Swapping residues in a nanobody against a VOC family protein

The target is a VOC family protein from Actinomycetes, possibly a single domain of it: MTRGLHHIGYWVDNLDAAMAQASELLGVGPFTVLEHIDLGDFRFHGESSGDVSGDLNGDVPGEPATLEHTAAFAAWGPVLLELNVVHRIDPPELRAALGVAPGRVSHVAWTTDDLTAENAHMAAAGCPLLTTSVGGAVANWYGGGPLFGHPIEVHQPPEGVRRFWQSLFDAAP

The starting nanobody, numbered sequentially along the chain rather than by an antibody scheme, is: EVQLVESGGGLVQTGDSLRLSCAASGSDIDKNRTAWFRQAPGKQRELVARVNIDGETDYADFAKVRFTISRDTAKQTVYLQMSSLRPEDTAVYYCAVQEYFFTYWGQGTQVTVSS

The two are predicted to dock like this:
Amino acid sequence: MTRGLHHIGYWVDNLDAAMAQASELLGVGPFTVLEHIDLGDFRFHGESSGDVSGDLNGDVPGEPATLEHTAAFAAWGPVLLELNVVHRIDPPELRAALGVAPGRVSHVAWTTDDLTAENAHMAAAGCPLLTTSVGGAVANWYGGGPLFGHPIEVHQPPEGVRRFWQSLFDAAP
Amino acid sequence: EVQLVESGGGLVQTGDSLRLSCAASGSDIDKNRTAWFRQAPGKQRELVARVNIDGETDYADFAKVRFTISRDTAKQTVYLQMSSLRPEDTAVYYCAVQEYFFTYWGQGTQVTVSS
């Protein structure tokens, strides 16, 4: 089964400027801006190389963490473009793990109906679990493994988030 | 559709207390995270306090000691109790409901703290 690219994200330092630049360069838009995205119970798994199995269903290792950010989304052909400005990150080790720097890819993402099975797939592929979130988003971030120099995000989106995603494609010219 | 109406703002003196209220409709605040943010003139909107779905709270550093967020789920109302107010607390205060990863905002209520 091919895992289809759902969206690609970029870290930016000025969201309005980045949206304007993306519109000029790529012809994308309209953007929808989500201020202060709610990640729910968001946890950092910086020590994922230990004895932890990566099993999210019965054992939830990881430390409470913060990634407070605002994101702008627009359709970019068959995928979504996401531009991210960071307001606050804790702990500092999480900032390093995510590779936050202006102009860099923040992540590539796909969706799944079974995040537990996907977590096992990512572990087998050498993509270590970096963060989990529950309650706001249902999504995990992983290291890019041998292929990517940036994280991978996998969503198991609730129906409301699926409708939001579709509305972005529907708004594209 | 989510609608949020803030009230309780006003002009107060340094050292006073003030309680802000936010009446929510179109969203069940037991099932969603709720928060207060504020925006001073010329500044970005910043988190003051949040109530998570499980009832745990998260506070900005400036608010940890002086402010308390709470909610009354029967009335679908979120509160911010502010004490020992300072001129630096002068801002428009916004109620927010966070459904999934979305944040919905009220119109805001002005709080002005004079010296």

Every structure and every effect on binding described here comes from a computational model's view of the interface, and none has been measured.

The first candidate swaps R to I at position 33, in the nanobody's CDR1, and is less likely to bind than the starting design, by the model. A long, positively charged side chain gives way to a short, branched, hydrophobic one. The model cannot place either nanobody on the target with confidence, so there are no reliable contacts to explain the drop.

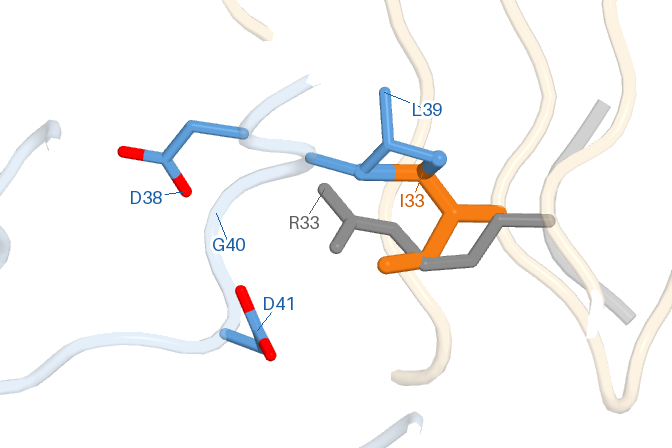
The R to I swap at position 33 near target residues D38, L39, G40 and D41, with the old side chain in gray, the new one in orange and the target's residues in blue. The close-ups each come from a single predicted structure, whose polar contacts are dashed; only those that persist from model to model count as bonds in the text.

Next comes F to N at position 101, in CDR3, which underperforms the starting design in silico. Asparagine puts a small polar amide where there was an aromatic ring. Losing hydrophobic surface could be the cost, but that is a guess, since the binding position remains uncertain with either residue.

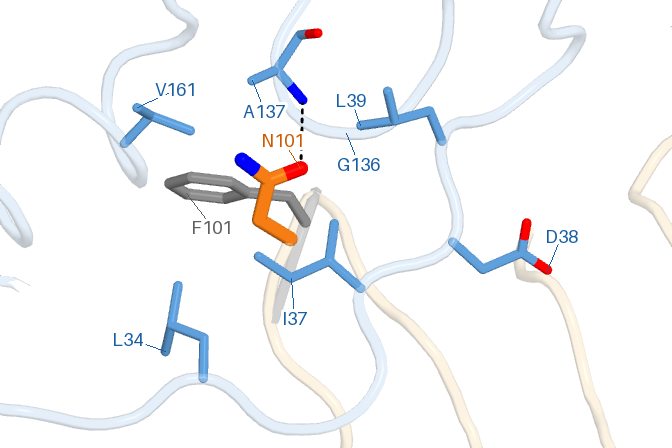
The F to N swap at position 101, shown with target residues including L34, I37, D38 and V161.

One step along CDR3, F to Y at position 102 scores below the starting design. Tyrosine keeps the ring and adds a hydroxyl, a group that needs room and prefers water or a hydrogen-bonding partner. With the nanobody still lacking a settled place on the target, we cannot tell what that hydroxyl meets.

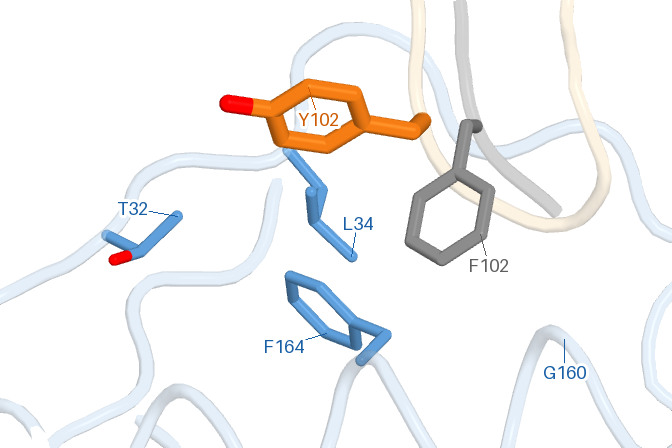
The F to Y swap at position 102, shown with target residues T32, L34, G160 and F164.

The next candidate changes F to L at position 101 and outperforms the starting design in silico by a wide margin. The model now docks the nanobody with confidence. The backbone of L101 hydrogen bonds to the backbone of the target's D38, in a loop, while the leucine rests against V161, in a target helix.

Phenylalanine and asparagine have the same backbone groups, so the difference presumably lies in the side chain. Leucine is hydrophobic, unlike asparagine, and smaller and less flat than phenylalanine. It may fit against the valine in a way that lets the two backbones meet. This swap is kept, and the candidate becomes the best design so far.

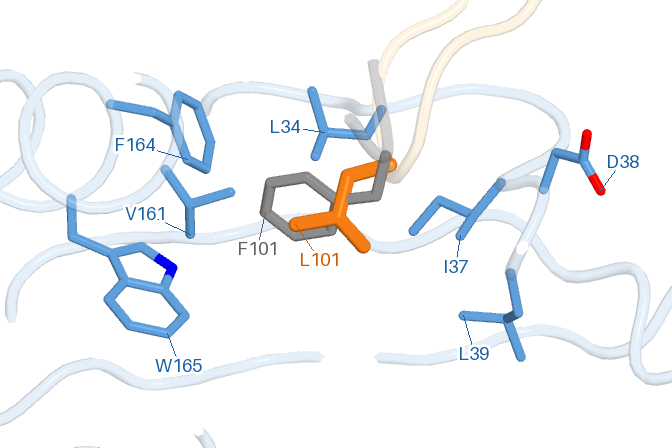
The F to L swap at position 101, shown with target residues including I37, D38, V161 and F164.

Building on that design, N to L at position 52, in CDR2, is predicted to be very damaging. Neither residue makes a consistent contact with the target. The visible change is over in CDR3, where the nanobody's Y100 leaves the target's L39, V134 and V138 and lies against G136 and P158. Asparagine often helps shape a turn, so the effect could run through the form of CDR2, but the contacts at position 52 do not explain it.

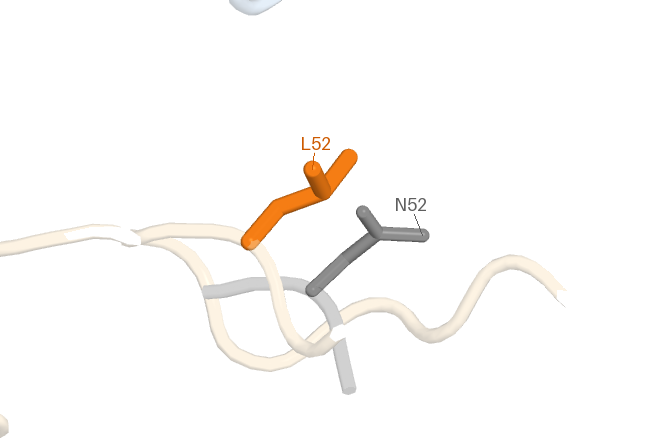
The N to L swap at position 52, with no target residue close enough to be drawn.

Back in CDR3, T to K at position 103 scores below the best design so far. The threonine hydrogen bonds to the target backbone at E35 and H36. Lysine keeps the bond to H36 and lies along that residue, but lets go of E35.

Other polar contacts rearrange too. The nanobody's R50 loses its salt bridge with the target's E68 and rests against D38, and its R45 loses a hydrogen bond to H36. The nanobody's Q98 moves its hydrogen bond from the backbone of H36 to that of D38. In this setting the losses seem to outweigh the gains, and threonine stays.

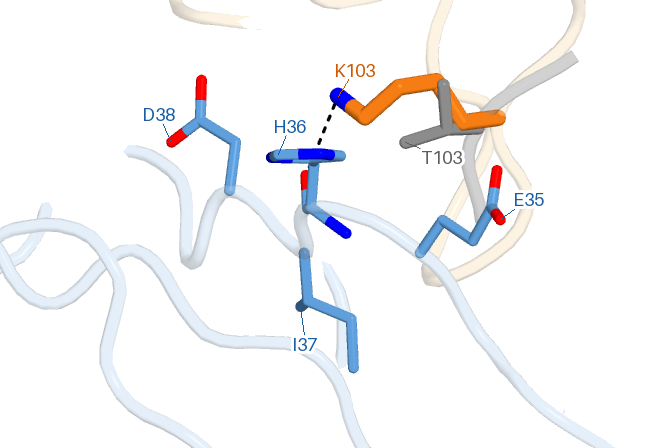
The T to K swap at position 103, shown with target residues E35, H36, I37 and D38.

With F to L at position 102, the nanobody is far less likely to bind, by the model. In the best design so far, F102 sits against the target's L34, on a strand, and F164, on a helix. With leucine there, the model no longer finds a placement it trusts. A broad ring can probably span these hydrophobic residues where the shorter leucine cannot. The swap that helps at position 101 does not transfer to its neighbor.

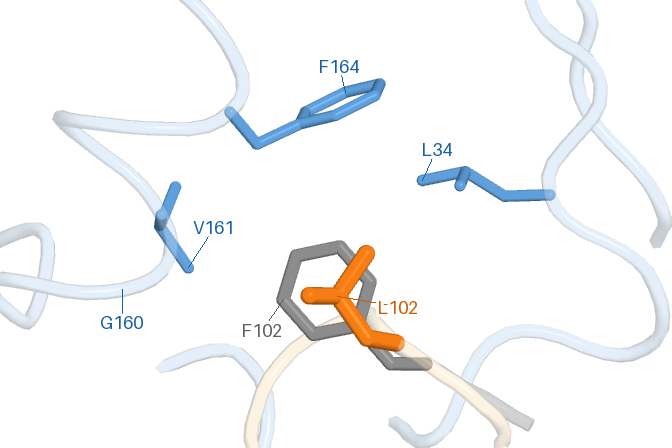
The F to L swap at position 102, shown with target residues L34, G160, V161 and F164.

A charge reversal follows, D to K at position 58 in CDR2, and it underperforms badly in silico. The aspartate forms a salt bridge with the target's R88. With lysine, the whole docking becomes uncertain. The likely reason is that the swap both removes an attraction and points a positive charge at a positive arginine.

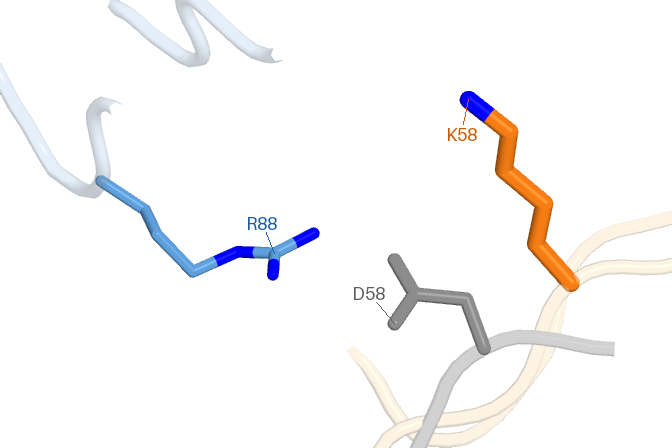
The D to K swap at position 58, shown with target residue R88.

Now R to I at position 33 is tried again, this time with L101 in place, and it is predicted to be advantageous. The arginine lies against the target's D38 and G40 and forms a salt bridge with D38. Isoleucine gives up the salt bridge but still touches both residues.

Around it, the nanobody's framework residue L47 comes to rest on the target's R88, its R50 trades the salt bridge with E68 for a hydrogen bond to T66, and its N52 gains a hydrogen bond to the backbone of D41. A compact side chain may let CDR2 settle against the target. Any such benefit seems to depend on L101, since the same swap hurts in the starting design. This candidate, with I33 and L101, is the new best design so far.

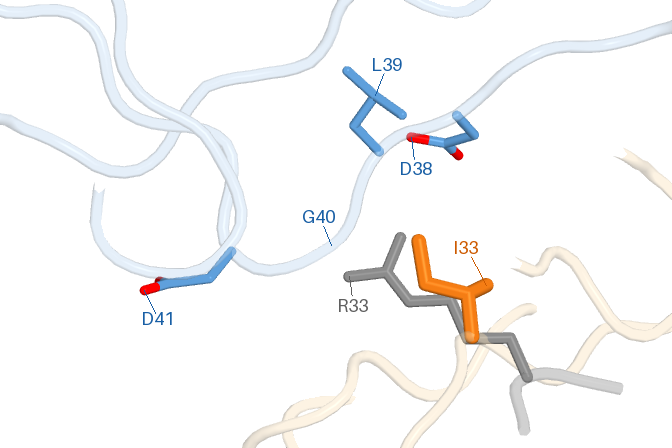
The R to I swap at position 33 in the design carrying L101, shown with target residues D38, L39, G40 and D41.

In CDR2, D to I at position 54 scores far below that design. The aspartate sits close to the target's D41, a pairing of like charges that looks worth removing. But isoleucine finds no lasting partner, and the nanobody shifts on the target. The contacts that L47, R50 and N52 have just gained disappear, although the nanobody's Q98 picks up the target's D38 and L101 picks up V161. A bulky, branched hydrophobic residue may be a poor fit for this part of the loop.

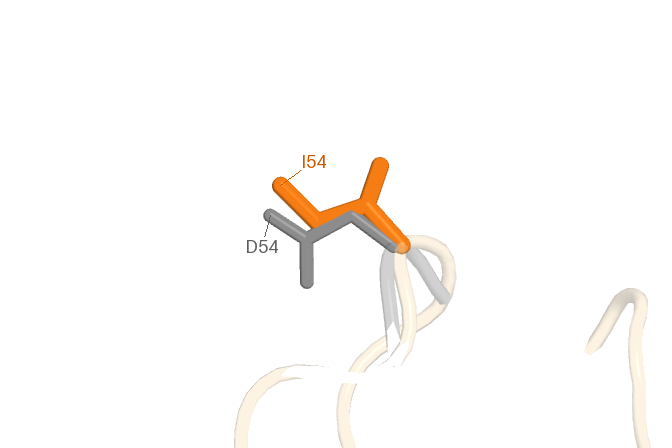
The D to I swap at position 54, with the old binder laid onto the new pose and no target residue close enough to be drawn.

At the same spot, D to G at position 54 is predicted to be tolerated, with about the same result as the best design so far. Glycine also removes the like charge near D41 and makes no regular target contact, while the nanobody's neighboring I53 loses touch with the target's D41 and V134. Relief from repulsion and lost packing may cancel out. Taken together, the swaps here suggest that the charge is dispensable and that the trouble with isoleucine lies in its shape or greasiness. The aspartate stays.

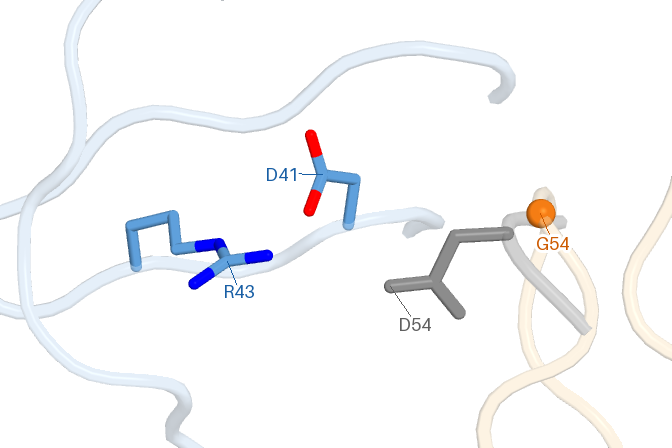
The D to G swap at position 54, shown with target residues D41 and R43.

Retried with I33 present, F to L at position 102 is predicted to be severely damaging. The phenylalanine now touches the target's L34, V161 and F164, whereas leucine reaches only F164. Elsewhere some contacts form and others break, including that between the nanobody's L47 and the target's R88. The result supports the idea that this patch needs the reach of the ring.

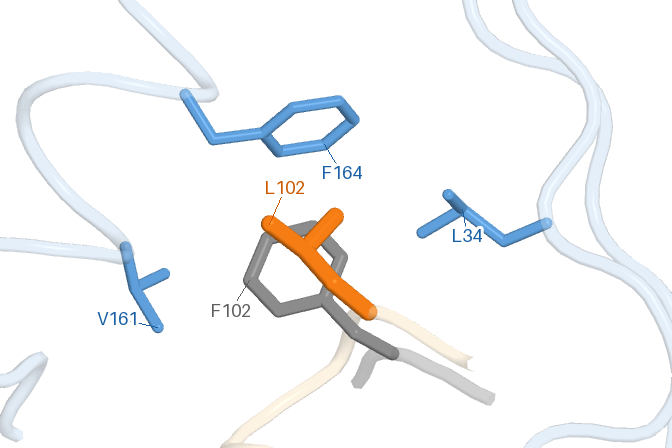
The F to L swap at position 102 in the design carrying I33 and L101, shown with target residues L34, V161 and F164.

Changing N to H at position 52 makes the nanobody much less likely to bind, by the model. In the best design so far, the asparagine hydrogen bonds to the backbone of the target's D41. With histidine, no dependable docking emerges. Histidine can form hydrogen bonds too, but its larger, rigid ring probably cannot take the place of a small amide, either against the target or within CDR2.

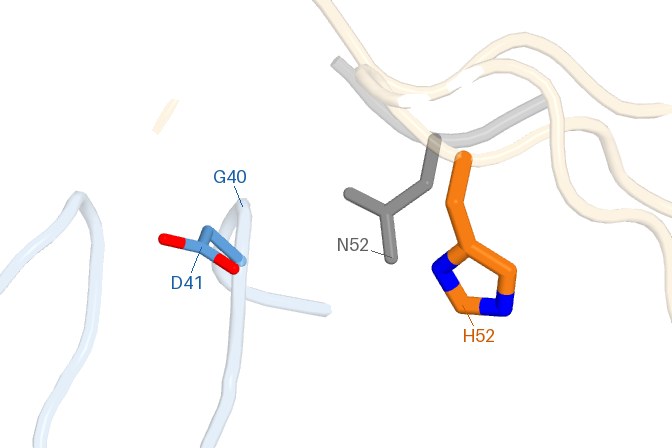
The N to H swap at position 52, shown with target residues G40 and D41.

The swap of T to K at position 103 returns, now alongside I33 and L101, and outperforms the best design so far in silico. Locally it does just what it did before, keeping the hydrogen bond to the backbone of the target's H36, adding packing against that residue and releasing E35.

This time the nanobody shifts. Its N52 touches the target's G40 and hydrogen bonds to that backbone, and its I53 meets G135. Its R50 loses the bond to T66 but also moves away from the like-charged R88, while I33 loses touch with G40. Because the lysine's own contacts match in both attempts, the opposite outcomes probably come from how the rest of the interface adjusts. K103 is carried forward.

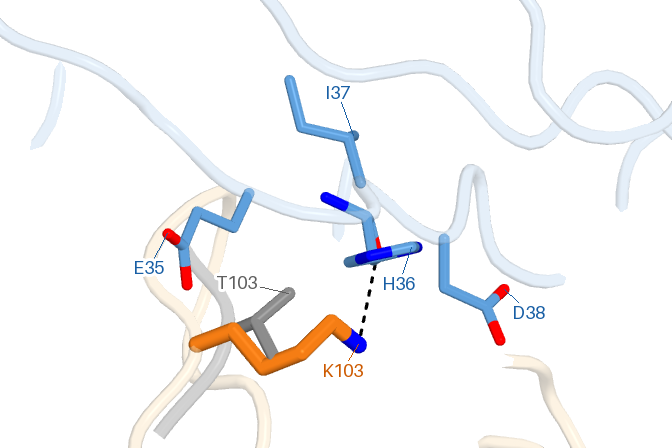
The T to K swap at position 103 in the design carrying I33 and L101, shown with target residues E35, H36, I37 and D38.

On this background, N to L at position 52 scores below the best design so far. Both residues touch the target's G40, but leucine has no polar group to keep the hydrogen bond to its backbone. That lost bond plausibly contributes. It cannot be the whole story, since leucine also hurts in the earlier design where N52 has no regular target contact, so asparagine may support the loop's shape as well.

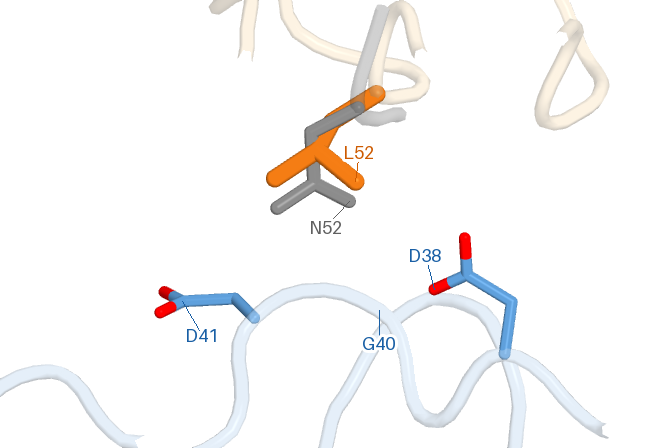
The N to L swap at position 52 in the design carrying I33, L101 and K103, shown with target residues D38, G40 and D41.

The best design overall carries three swaps: R to I at position 33, F to L at position 101 and T to K at position 103. It has a confidently predicted interface and is far more likely to bind than the starting nanobody, by the model.

Its sequence is: EVQLVESGGGLVQTGDSLRLSCAASGSDIDKNITAWFRQAPGKQRELVARVNIDGETDYADFAKVRFTISRDTAKQTVYLQMSSLRPEDTAVYYCAVQEYLFKYWGQGTQVTVSS

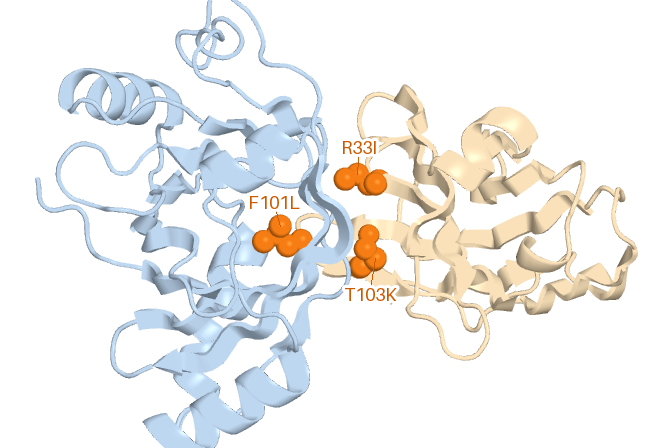
The whole final complex, with the target in pale blue, the binder in pale orange and the side chains that differ from the start as orange spheres.

What the predictions favor against this target is, first, a hydrophobic CDR3 with the right shape at each position. The nanobody's Y100 covers the target's P158 and V161, L101 fits against A137 and V161, and F102 spans L34, V161 and F164. Position 101 does best with leucine, ahead of an aromatic ring or a polar amide. Position 102 prefers phenylalanine, with leucine very costly and tyrosine unhelpful in the starting design, the only place it is tried.

Second, the predictions favor a close fit along the target loop from E35 to G40, with polar groups for its backbone. The nanobody's K103 hydrogen bonds to the backbone at H36, Q98 at D38 and N52 at G40. Its R50 forms a salt bridge with D38, and the compact I33 rests on that same residue. The framework joins in, with F37 and W105 against the target's H36, W105 hydrogen bonding to E35, and L47 against R88, although none of these framework positions is varied here.

The model disfavors leucine or histidine at the nanobody's position 52, isoleucine at 54, and a positive charge at 58 facing the target's R88. Context matters too: I33 is favored only once L101 is present, and K103 only once I33 has joined it, so a swap that underperforms on one design can be worth another try after the interface has changed.